# Designing a nanobody against a beta-soluble NSF attachment protein-like target

We begin with a tyrosine. It sits on a helix of our target, a beta-soluble NSF attachment protein-like sequence from Euteleostomi, possibly a single domain. Its ring lies among hydrophobic side chains, with polar and charged residues nearby. All the structures and outcomes here are model predictions, and experiments might tell a different story about binding.

The target sequence: EDACEIYARAANMFKMAKNWSAAGNAFCQAARLHMQLQNKLDSATSFVDAGNAFKKADPQEAINCLNQAIDIYTDMVSLQPRSGAGMSPQP

The starting nanobody: QVQLQESGGGLVQAGGSLRLSCVASGRTFSDDGRVWFRQAPGKERKFVAAIRLERTSYAESVKGRFTISRDNAKNTVHLQMNSLKPEDTAVYYCHSISVEEAEDYWGKGTQVTVSS

Structure prediction before any mutation:
């Protein structure tokens, strides 16, 4: 069985039971597994889902998860902007 | 509540340019993460570009051709798309992640079609 599918099913079951902390923790486990599998985008998505699950039950943990998601997105492939490069380019 | 509205999509010939805008209405914060995604028909949604404060990142497939920028005074994020290719054809979505409110928001998307 795929561990990612198990965590996603567990997270959805906890959401249906309104156990928001358990749902958030299950999404975090999925996010960590996705990172181990080098699926950075799926990892970031799972951290966003974790943040949304935590937001009512543990707002500080929600903030931590959303920060992790943003860090993954902004650490993908970086292009350092020069001052002219961010202006209106010409064809 | 924050609402995101994308604009600037359309039909363009290969090699052409488009500039997408994502305007946020409502309360935003300067440290929000702002991300562009795209989704081609029958495909998974894919990352395009992200910006937070001074930090930017791009998918390898668009690096050097697309530029993300942010105008905090107008609560707007732009995606300048140059040297467009048919494989850039997709619905482009704007995503905002507010750590200060512990919320995330999605726009409804704007269609970009690049013909050869």
């Amino acid at each position: 069985e795929d561990a990612c599918e198990i965590y996603a099913r567990a997270a959805n079951m906890f959401k249906m039971a309104k156990n928001w902390s358990a749902a958030g923790n299950a999404f975090c486990q999925a996010a960590r597994l996705h990172m181990q599998l080098q699926n950075k985008l799926d990892s970031a998505t799972s951290f966003v889902d974790a943040g949304n699950a935590f937001k009512k039950a543990d707002p500080q943990e929600a903030i931590n998860c959303l920060n992790q998601a943003i860090d993954i997105y902004t650490d993908m492939v970086s292009l350092q902007p020069r001052s002219g490069a961010g202006m209106s380019p010409q064809p | 509540q924050v609402q995101l509205q994308e604009s600037g999509g359309g039909l363009v010939q290969a090699g052409g340019s488009l500039r997408l805008s994502c305007v946020a209405s409502g309360r935003t914060f300067s440290d929000d993460g702002r991300v562009w995604f795209r989704q081609a028909p029958g495909k998974e949604r894919k990352f395009v570009a992200a910006i937070r404060l001074e930090r930017t990142s791009y998918a390898e497939s668009v690096k050097g051709r697309f530029t993300i920028s942010r105008d905090n005074a107008k609560n707007t994020v732009h995606l300048q798309m140059n040297s467009l290719k048919p494989e850039d054809t997709a619905v482009y979505y704007c995503h905002s992640i507010s750590v200060e409110e512990a919320e995330d928001y999605w726009g409804k998307g704007t269609q970009v079609t690049v013909s050869s």

Numbering runs sequentially along each chain, without an antibody scheme. Our tyrosine is target Y73, and the binder surrounds it with V35 from CDR1, F37 and F47 from the framework, A50 from CDR2 and I97 from CDR3. CDR2 also reaches target N67, I70, T74 and D75, while CDR3 extends toward target V48, N52, K55 and L66.

Every substitution is made in the binder. Each candidate is built from, and compared with, the best design so far, which we call the baseline.

## 1. G33R and R55S

G33R with R55S is strongly disfavored by the calculation. In the baseline, binder G33 only grazes target I70, while binder R55 lies against target T74 and forms a salt bridge with D75. The candidate has no reliable pose, so we cannot read its contacts. Added bulk at 33 and lost charge at 55 are both possible causes.

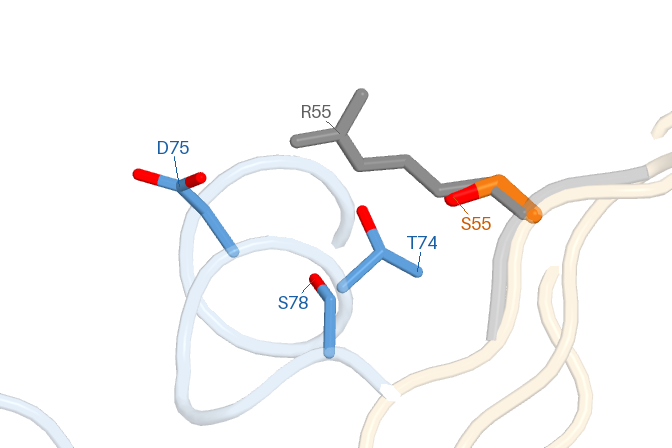
R55S near target T74, D75 and S78, with the candidate overlaid on the earlier pose, the old side chain gray, the new one orange and target residues blue. Each close-up shows one of several predicted models, with close polar atoms joined by dashes; the description keeps to bonds found in a majority of the models.

## 2. R55N

On its own, R55N is disfavored. Again the model cannot place the binder with confidence. Asparagine is polar, but it is shorter than arginine and uncharged, so the likely cost is the salt bridge to target D75. We keep the arginine.

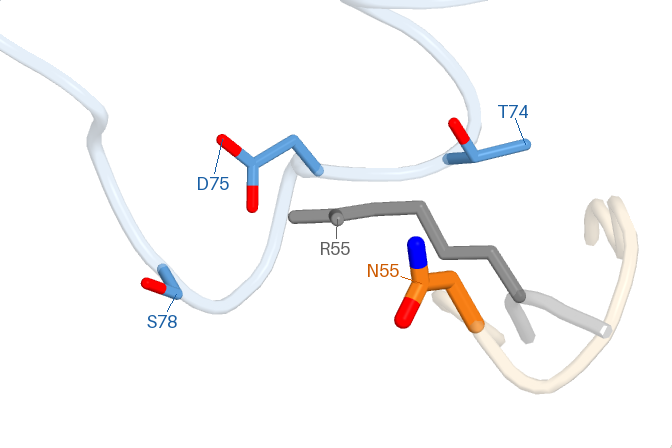
R55N with target T74, D75 and S78.

## 3. R52I

The calculation disfavors R52I by a wide margin. Binder R52, in CDR2, does two jobs: it rests against target I70 and hydrogen-bonds to target N67. Isoleucine could offer hydrophobic surface, but its side chain cannot make that bond. With no dependable pose for the candidate, this explanation remains an inference.

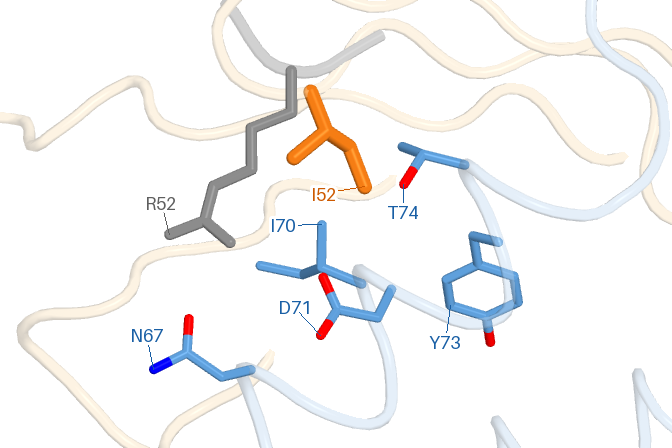
R52I overlaid on the earlier pose, near target N67, I70, D71, Y73 and T74.

## 4. E101L

E101L is favored by the calculation and enters the baseline. The glutamate, in CDR3, has no consistent contact with the target, and the leucine merely brushes target K55. Nearby, though, binder V99 gains contact with target I63. The benefit may be indirect, through how the loop settles, since the leucine's own contact explains little.

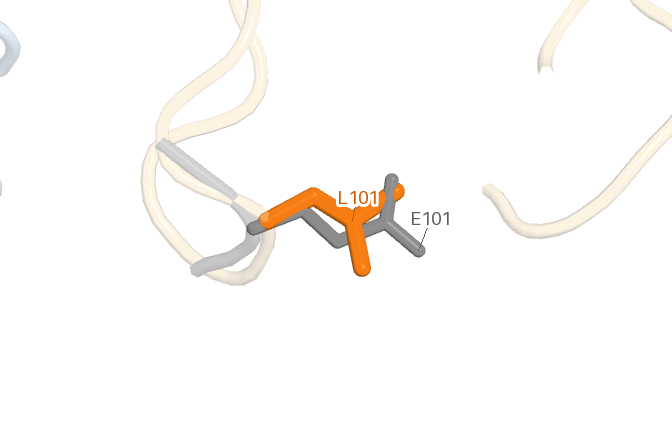
E101L with the old binder overlaid on the new pose and no target residue close enough to draw.

## 5. R52A and E103Q

Together, R52A and E103Q are heavily disfavored. Alanine cannot reproduce the arginine's reach to target N67 and I70, and glutamine removes the charge with which binder E103 pairs with target K55. No trustworthy pose emerges. Since replacing R52 alone is already costly, we cannot conclude that E103Q contributes.

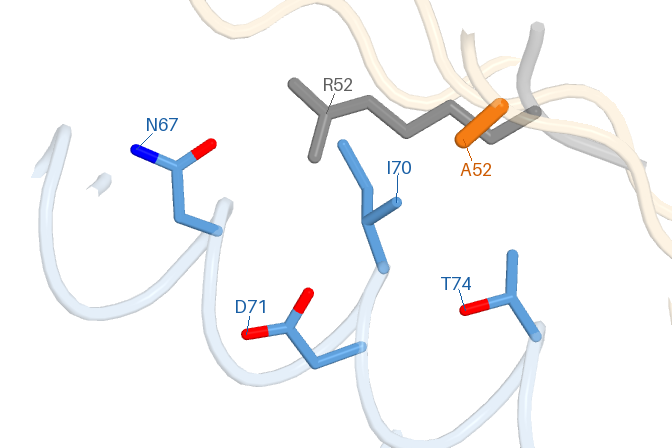
R52A with target N67, I70, D71 and T74.

## 6. R52T and V99I

Pairing R52T with V99I leaves the design strongly disfavored. Threonine is probably too short to reach target N67 as the arginine does. Isoleucine adds a carbon where binder V99 already meets target I63, L66 and N67. The binder's placement becomes uncertain, and we learn little about V99I itself.

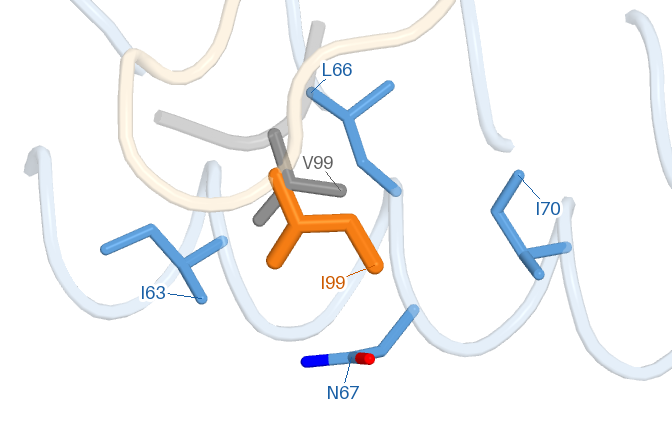
V99I with target I63, L66, N67 and I70.

## 7. A50R and Y58K

For A50R with Y58K, the calculation returns a strongly disfavored result. Binder A50 sits against target Y73 and T74, whereas binder Y58 has only a glancing contact with target V77. A long, charged arginine in the alanine's place could crowd the interface. But the pose is unreliable, and either substitution could contribute.

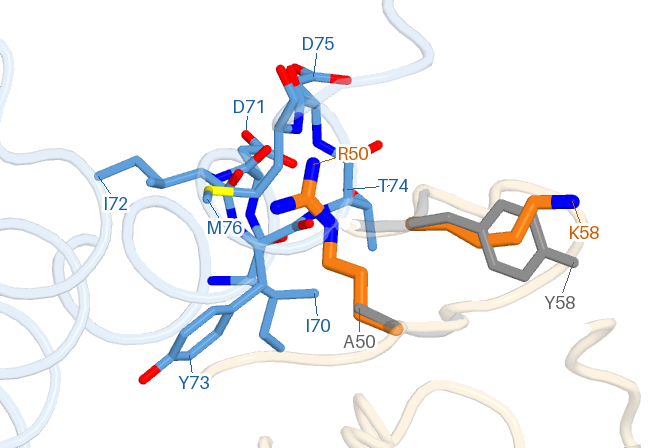
A50R and Y58K overlaid on the earlier pose, near the target stretch from I70 to M76.

## 8. V35M and Y58R

V35M with Y58R comes out favored, and both are carried forward. Methionine at 35 keeps the valine's contact with target Y73, and arginine at 58 skims target V77 just as the tyrosine does. A flexible, sulfur-containing side chain may fit the aromatic ring better. Still, the contact partners are unchanged, and we cannot credit either substitution separately.

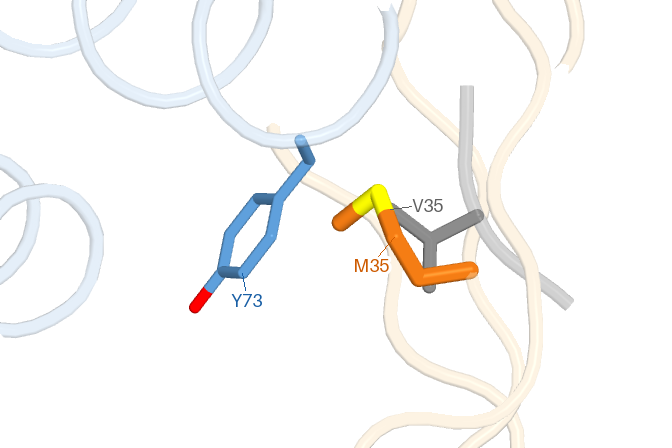
V35M beside target Y73.

## 9. V99G

V99G is sharply disfavored. The valine nestles against target I63, L66 and N67, while glycine makes only faint contact with I63, N67 and I70. The effects spread along CDR3: binder A102 gains contact with target A62 and I63, but binder E103 loses its packing against target K55, and binder D104 its packing against target V48. The valine probably both covers hydrophobic surface and steadies the loop.

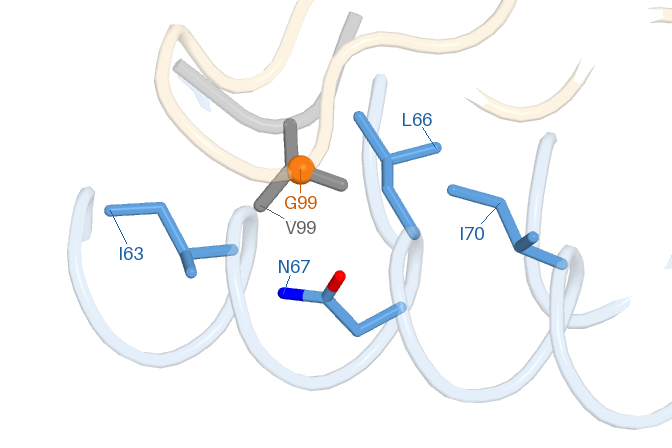
V99G with target I63, L66, N67 and I70.

## 10. S57D and D104A

The calculation strongly disfavors S57D combined with D104A. Binder S57 hydrogen-bonds to the backbone of target Y73. Aspartate loses that bond and, while still touching target T74, brings its negative charge close to target D75. In CDR3, alanine gives up the hydrogen bond from binder D104 to target N52 and most of the contact with target V48. Either substitution could plausibly hurt.

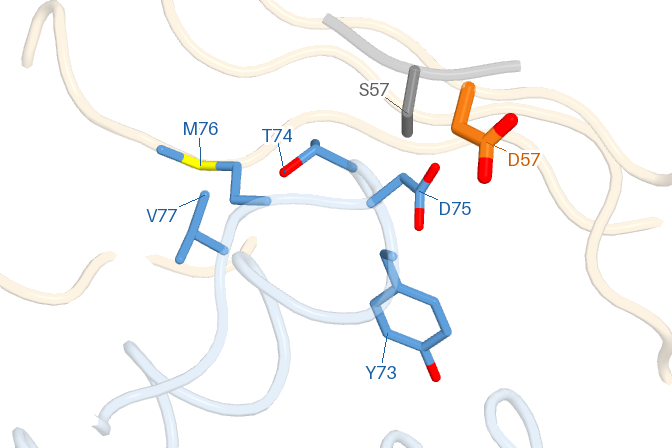
S57D with target Y73, T74, D75, M76 and V77.

## 11. E103A

E103A is neither favored nor disfavored, so the baseline keeps its glutamate. Notice what disappears: the salt bridge and packing with target K55, leaving only light contact with target N52, K55 and L66. The charge pair appears to add little, perhaps because water competes well for both partners.

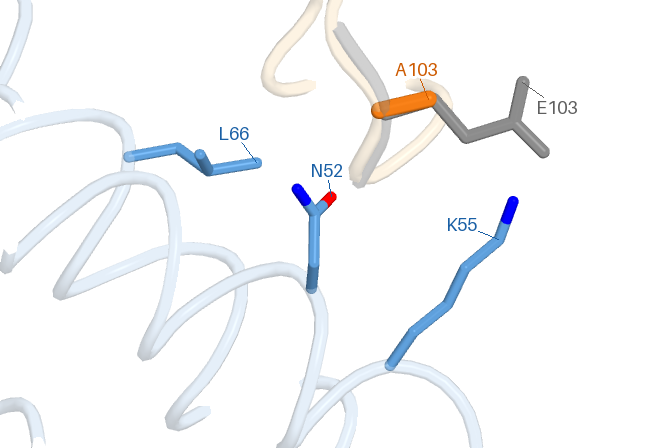
E103A with target N52, K55 and L66.

## 12. I51K and D104G

With I51K and D104G, the candidate is heavily disfavored. Binder position 51 hardly meets target T74 before or after, though lysine could disturb the nanobody's own packing. Glycine at 104 loses the hydrogen bond to target N52 and the contact with V48. Both candidates lacking D104 fare badly, which suggests it matters, but each carries a second substitution.

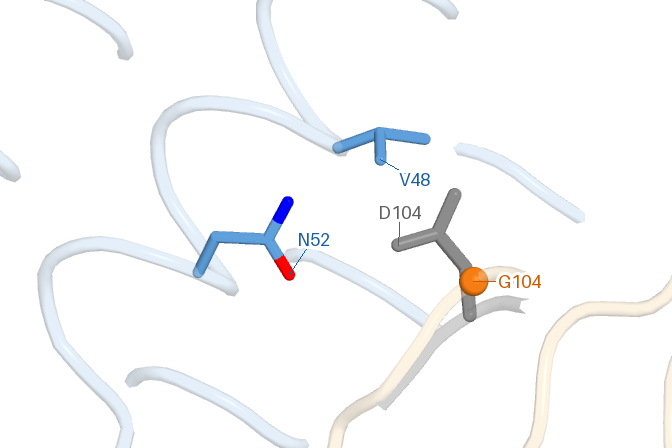
D104G with target V48 and N52.

## 13. R52N

R52N is disfavored by a large margin. In this baseline, the arginine bonds to target N67, lies against I70 and also forms a salt bridge with D71. Asparagine loses all of that and instead touches and hydrogen-bonds to target T74, to which binder R55 also gains a bond. These new bonds do not compensate. Taken with the other replacements at 52, this suggests that arginine's length and charged tip both suit the site.

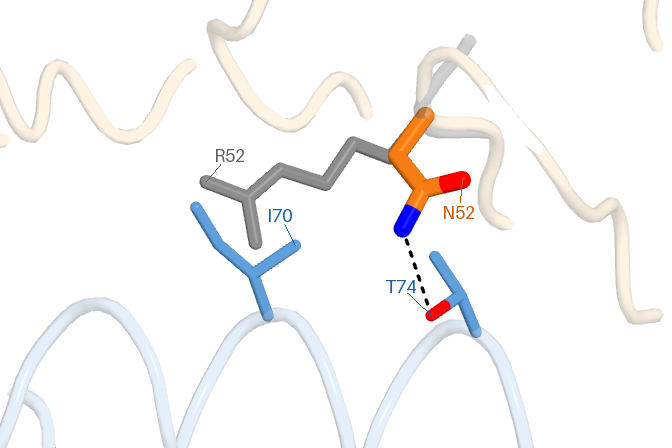
R52N near target I70 and T74, with the old binder overlaid on the new pose.

## 14. A102I

The calculation favors A102I, and it joins the baseline. Alanine sits at the edge of contact with target N52, K55, A62 and L66. Isoleucine reaches into the patch formed by target K55, P59, A62, I63 and L66. Binder E103 loses its packing against target K55 but keeps the salt bridge. The gain most likely comes from covering hydrophobic surface that alanine is too small to reach.

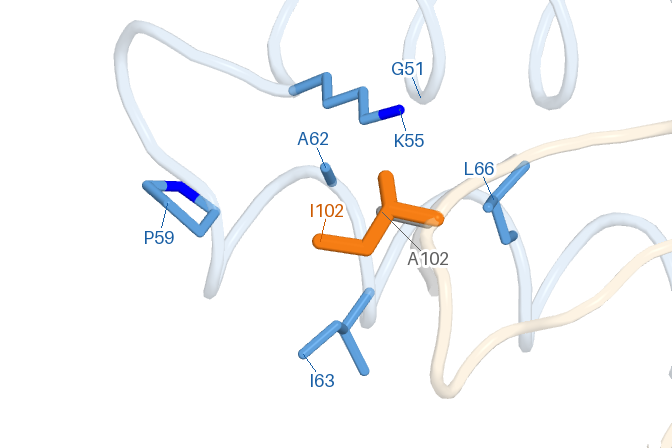
A102I with target G51, K55, P59, A62, I63 and L66.

## 15. A50V

A50V proves strongly disfavored. Valine touches target Y73 and T74 just as alanine does, so look at its neighbors. Binder S57 loses its hydrogen bond to the backbone of target Y73, and binder I97 loses contact with the same tyrosine. The branched side chain seems to wedge the surfaces apart, which would also fit the earlier result with arginine here.

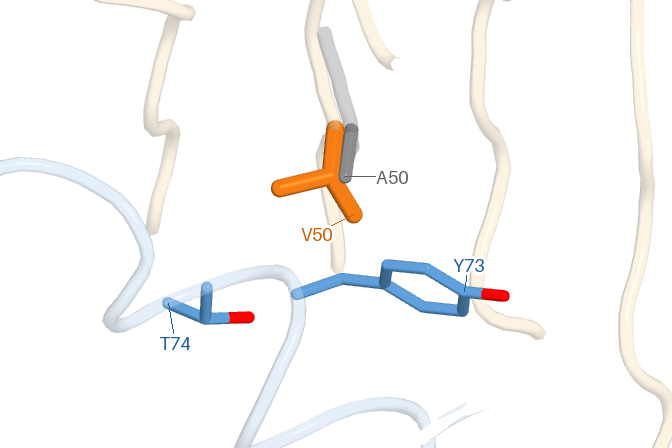
A50V with target Y73 and T74.

## 16. G33V

The calculation weighs heavily against G33V. Valine makes real contact with target I70, which glycine only grazes. In exchange, binder A50 loses target T74, binder R52 loses its hydrogen bond to target N67, and binder V99 loses target L66. A side chain here apparently shifts the fit across both CDR2 and CDR3.

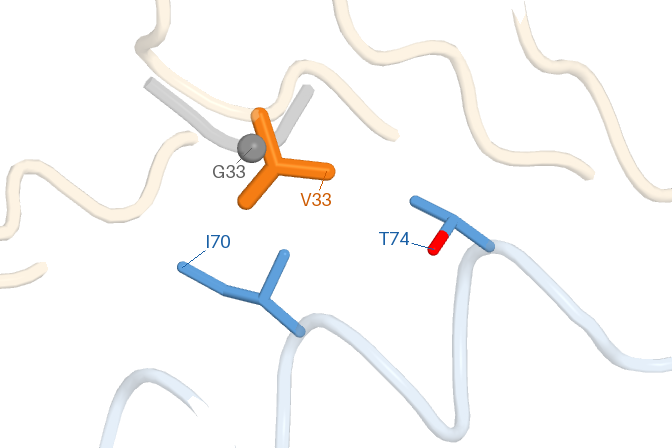
G33V with target I70 and T74.

## 17. S98R

S98R is disfavored. Serine and arginine alike make only marginal contact with target L66, and the backbone of binder I102 even gains a hydrogen bond to target K55. The contacts do not explain this outcome, and the serine stays.

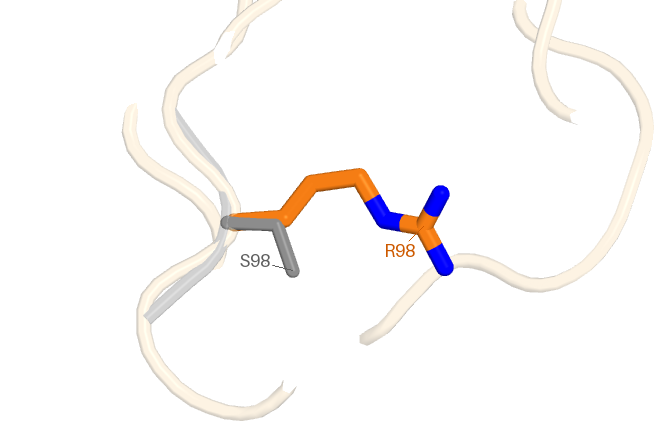
S98R, with no target residue close enough to draw.

## 18. I97L

Moving a branch with I97L gives a disfavored candidate. Both side chains touch target I70 and Y73, but leucine trades target L66 for V48. The two residues have the same size and similar hydrophobicity, so shape is the likely difference, with isoleucine better suited to this surface.

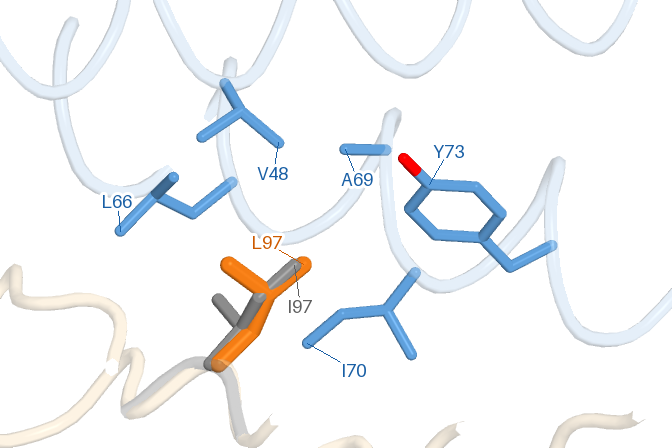
I97L with target V48, L66, A69, I70 and Y73.

## 19. G33S

G33S is disfavored by the calculation, though less severely than G33V. Serine gains contact with target I70 and brings the same losses: binder A50 with target T74, binder R52 with target N67, and binder V99 with target L66. Even a small side chain seems too much here. Glycine may allow a close approach, or a backbone shape, that its replacements cannot.

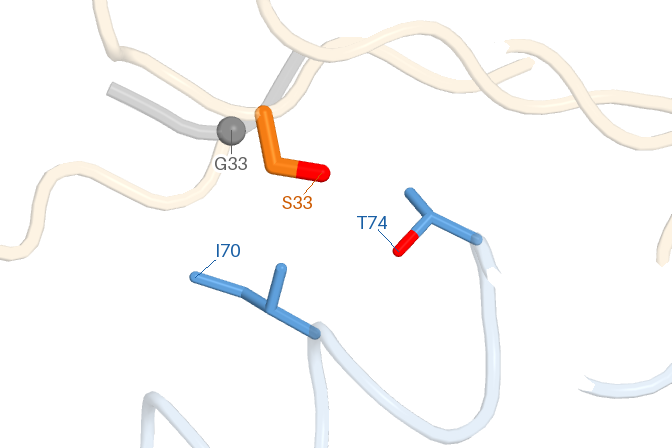
G33S with target I70 and T74.

## What this target wants from a binder

The best design overall is candidate 14, carrying V35M, Y58R, E101L and A102I. It is strongly favored over the starting nanobody, and its interface is predicted with confidence.

The final sequence: QVQLQESGGGLVQAGGSLRLSCVASGRTFSDDGRMWFRQAPGKERKFVAAIRLERTSRAESVKGRFTISRDNAKNTVHLQMNSLKPEDTAVYYCHSISVELIEDYWGKGTQVTVSS

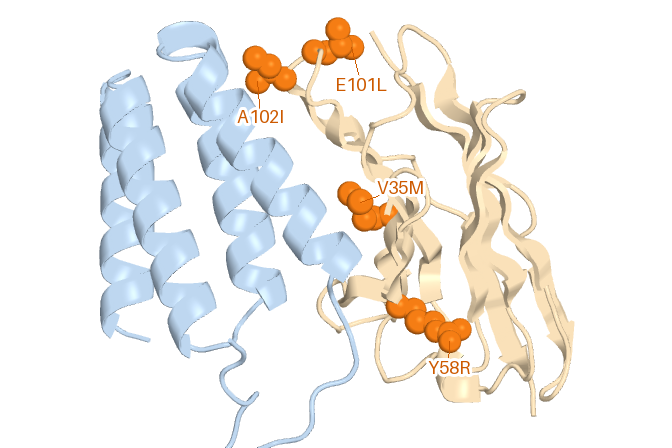
The final complex, with the target pale blue, the binder pale orange and side chains that differ from the start shown as orange spheres.

The predictions favor a close hydrophobic fit around target Y73, supplied by binder M35, F37, F47, A50 and I97, although the two phenylalanines are never varied. Along target I63 and L66, they favor branched hydrophobic side chains in CDR3: isoleucine at 97, valine at 99, and an isoleucine at 102 that also reaches target P59 and A62. Leucine at 101 is preferred to glutamate, apparently indirectly.

For polar contacts, the predictions favor arginine at 52, reaching target N67 across I70, and arginine at 55, paired with target D75. Binder S57 and D104, which hydrogen-bond to the target Y73 backbone and to target N52, look worth keeping, though neither is tested alone. The salt bridge from binder E103 to target K55 appears dispensable.

What the predictions disfavor is added bulk at binder G33 and A50, a shorter residue at 52 or 55, glycine at 99, arginine at 98 and probably a negative charge beside target D75. They reward a larger side chain where there is open hydrophobic surface to cover, and small residues where the two proteins already sit close.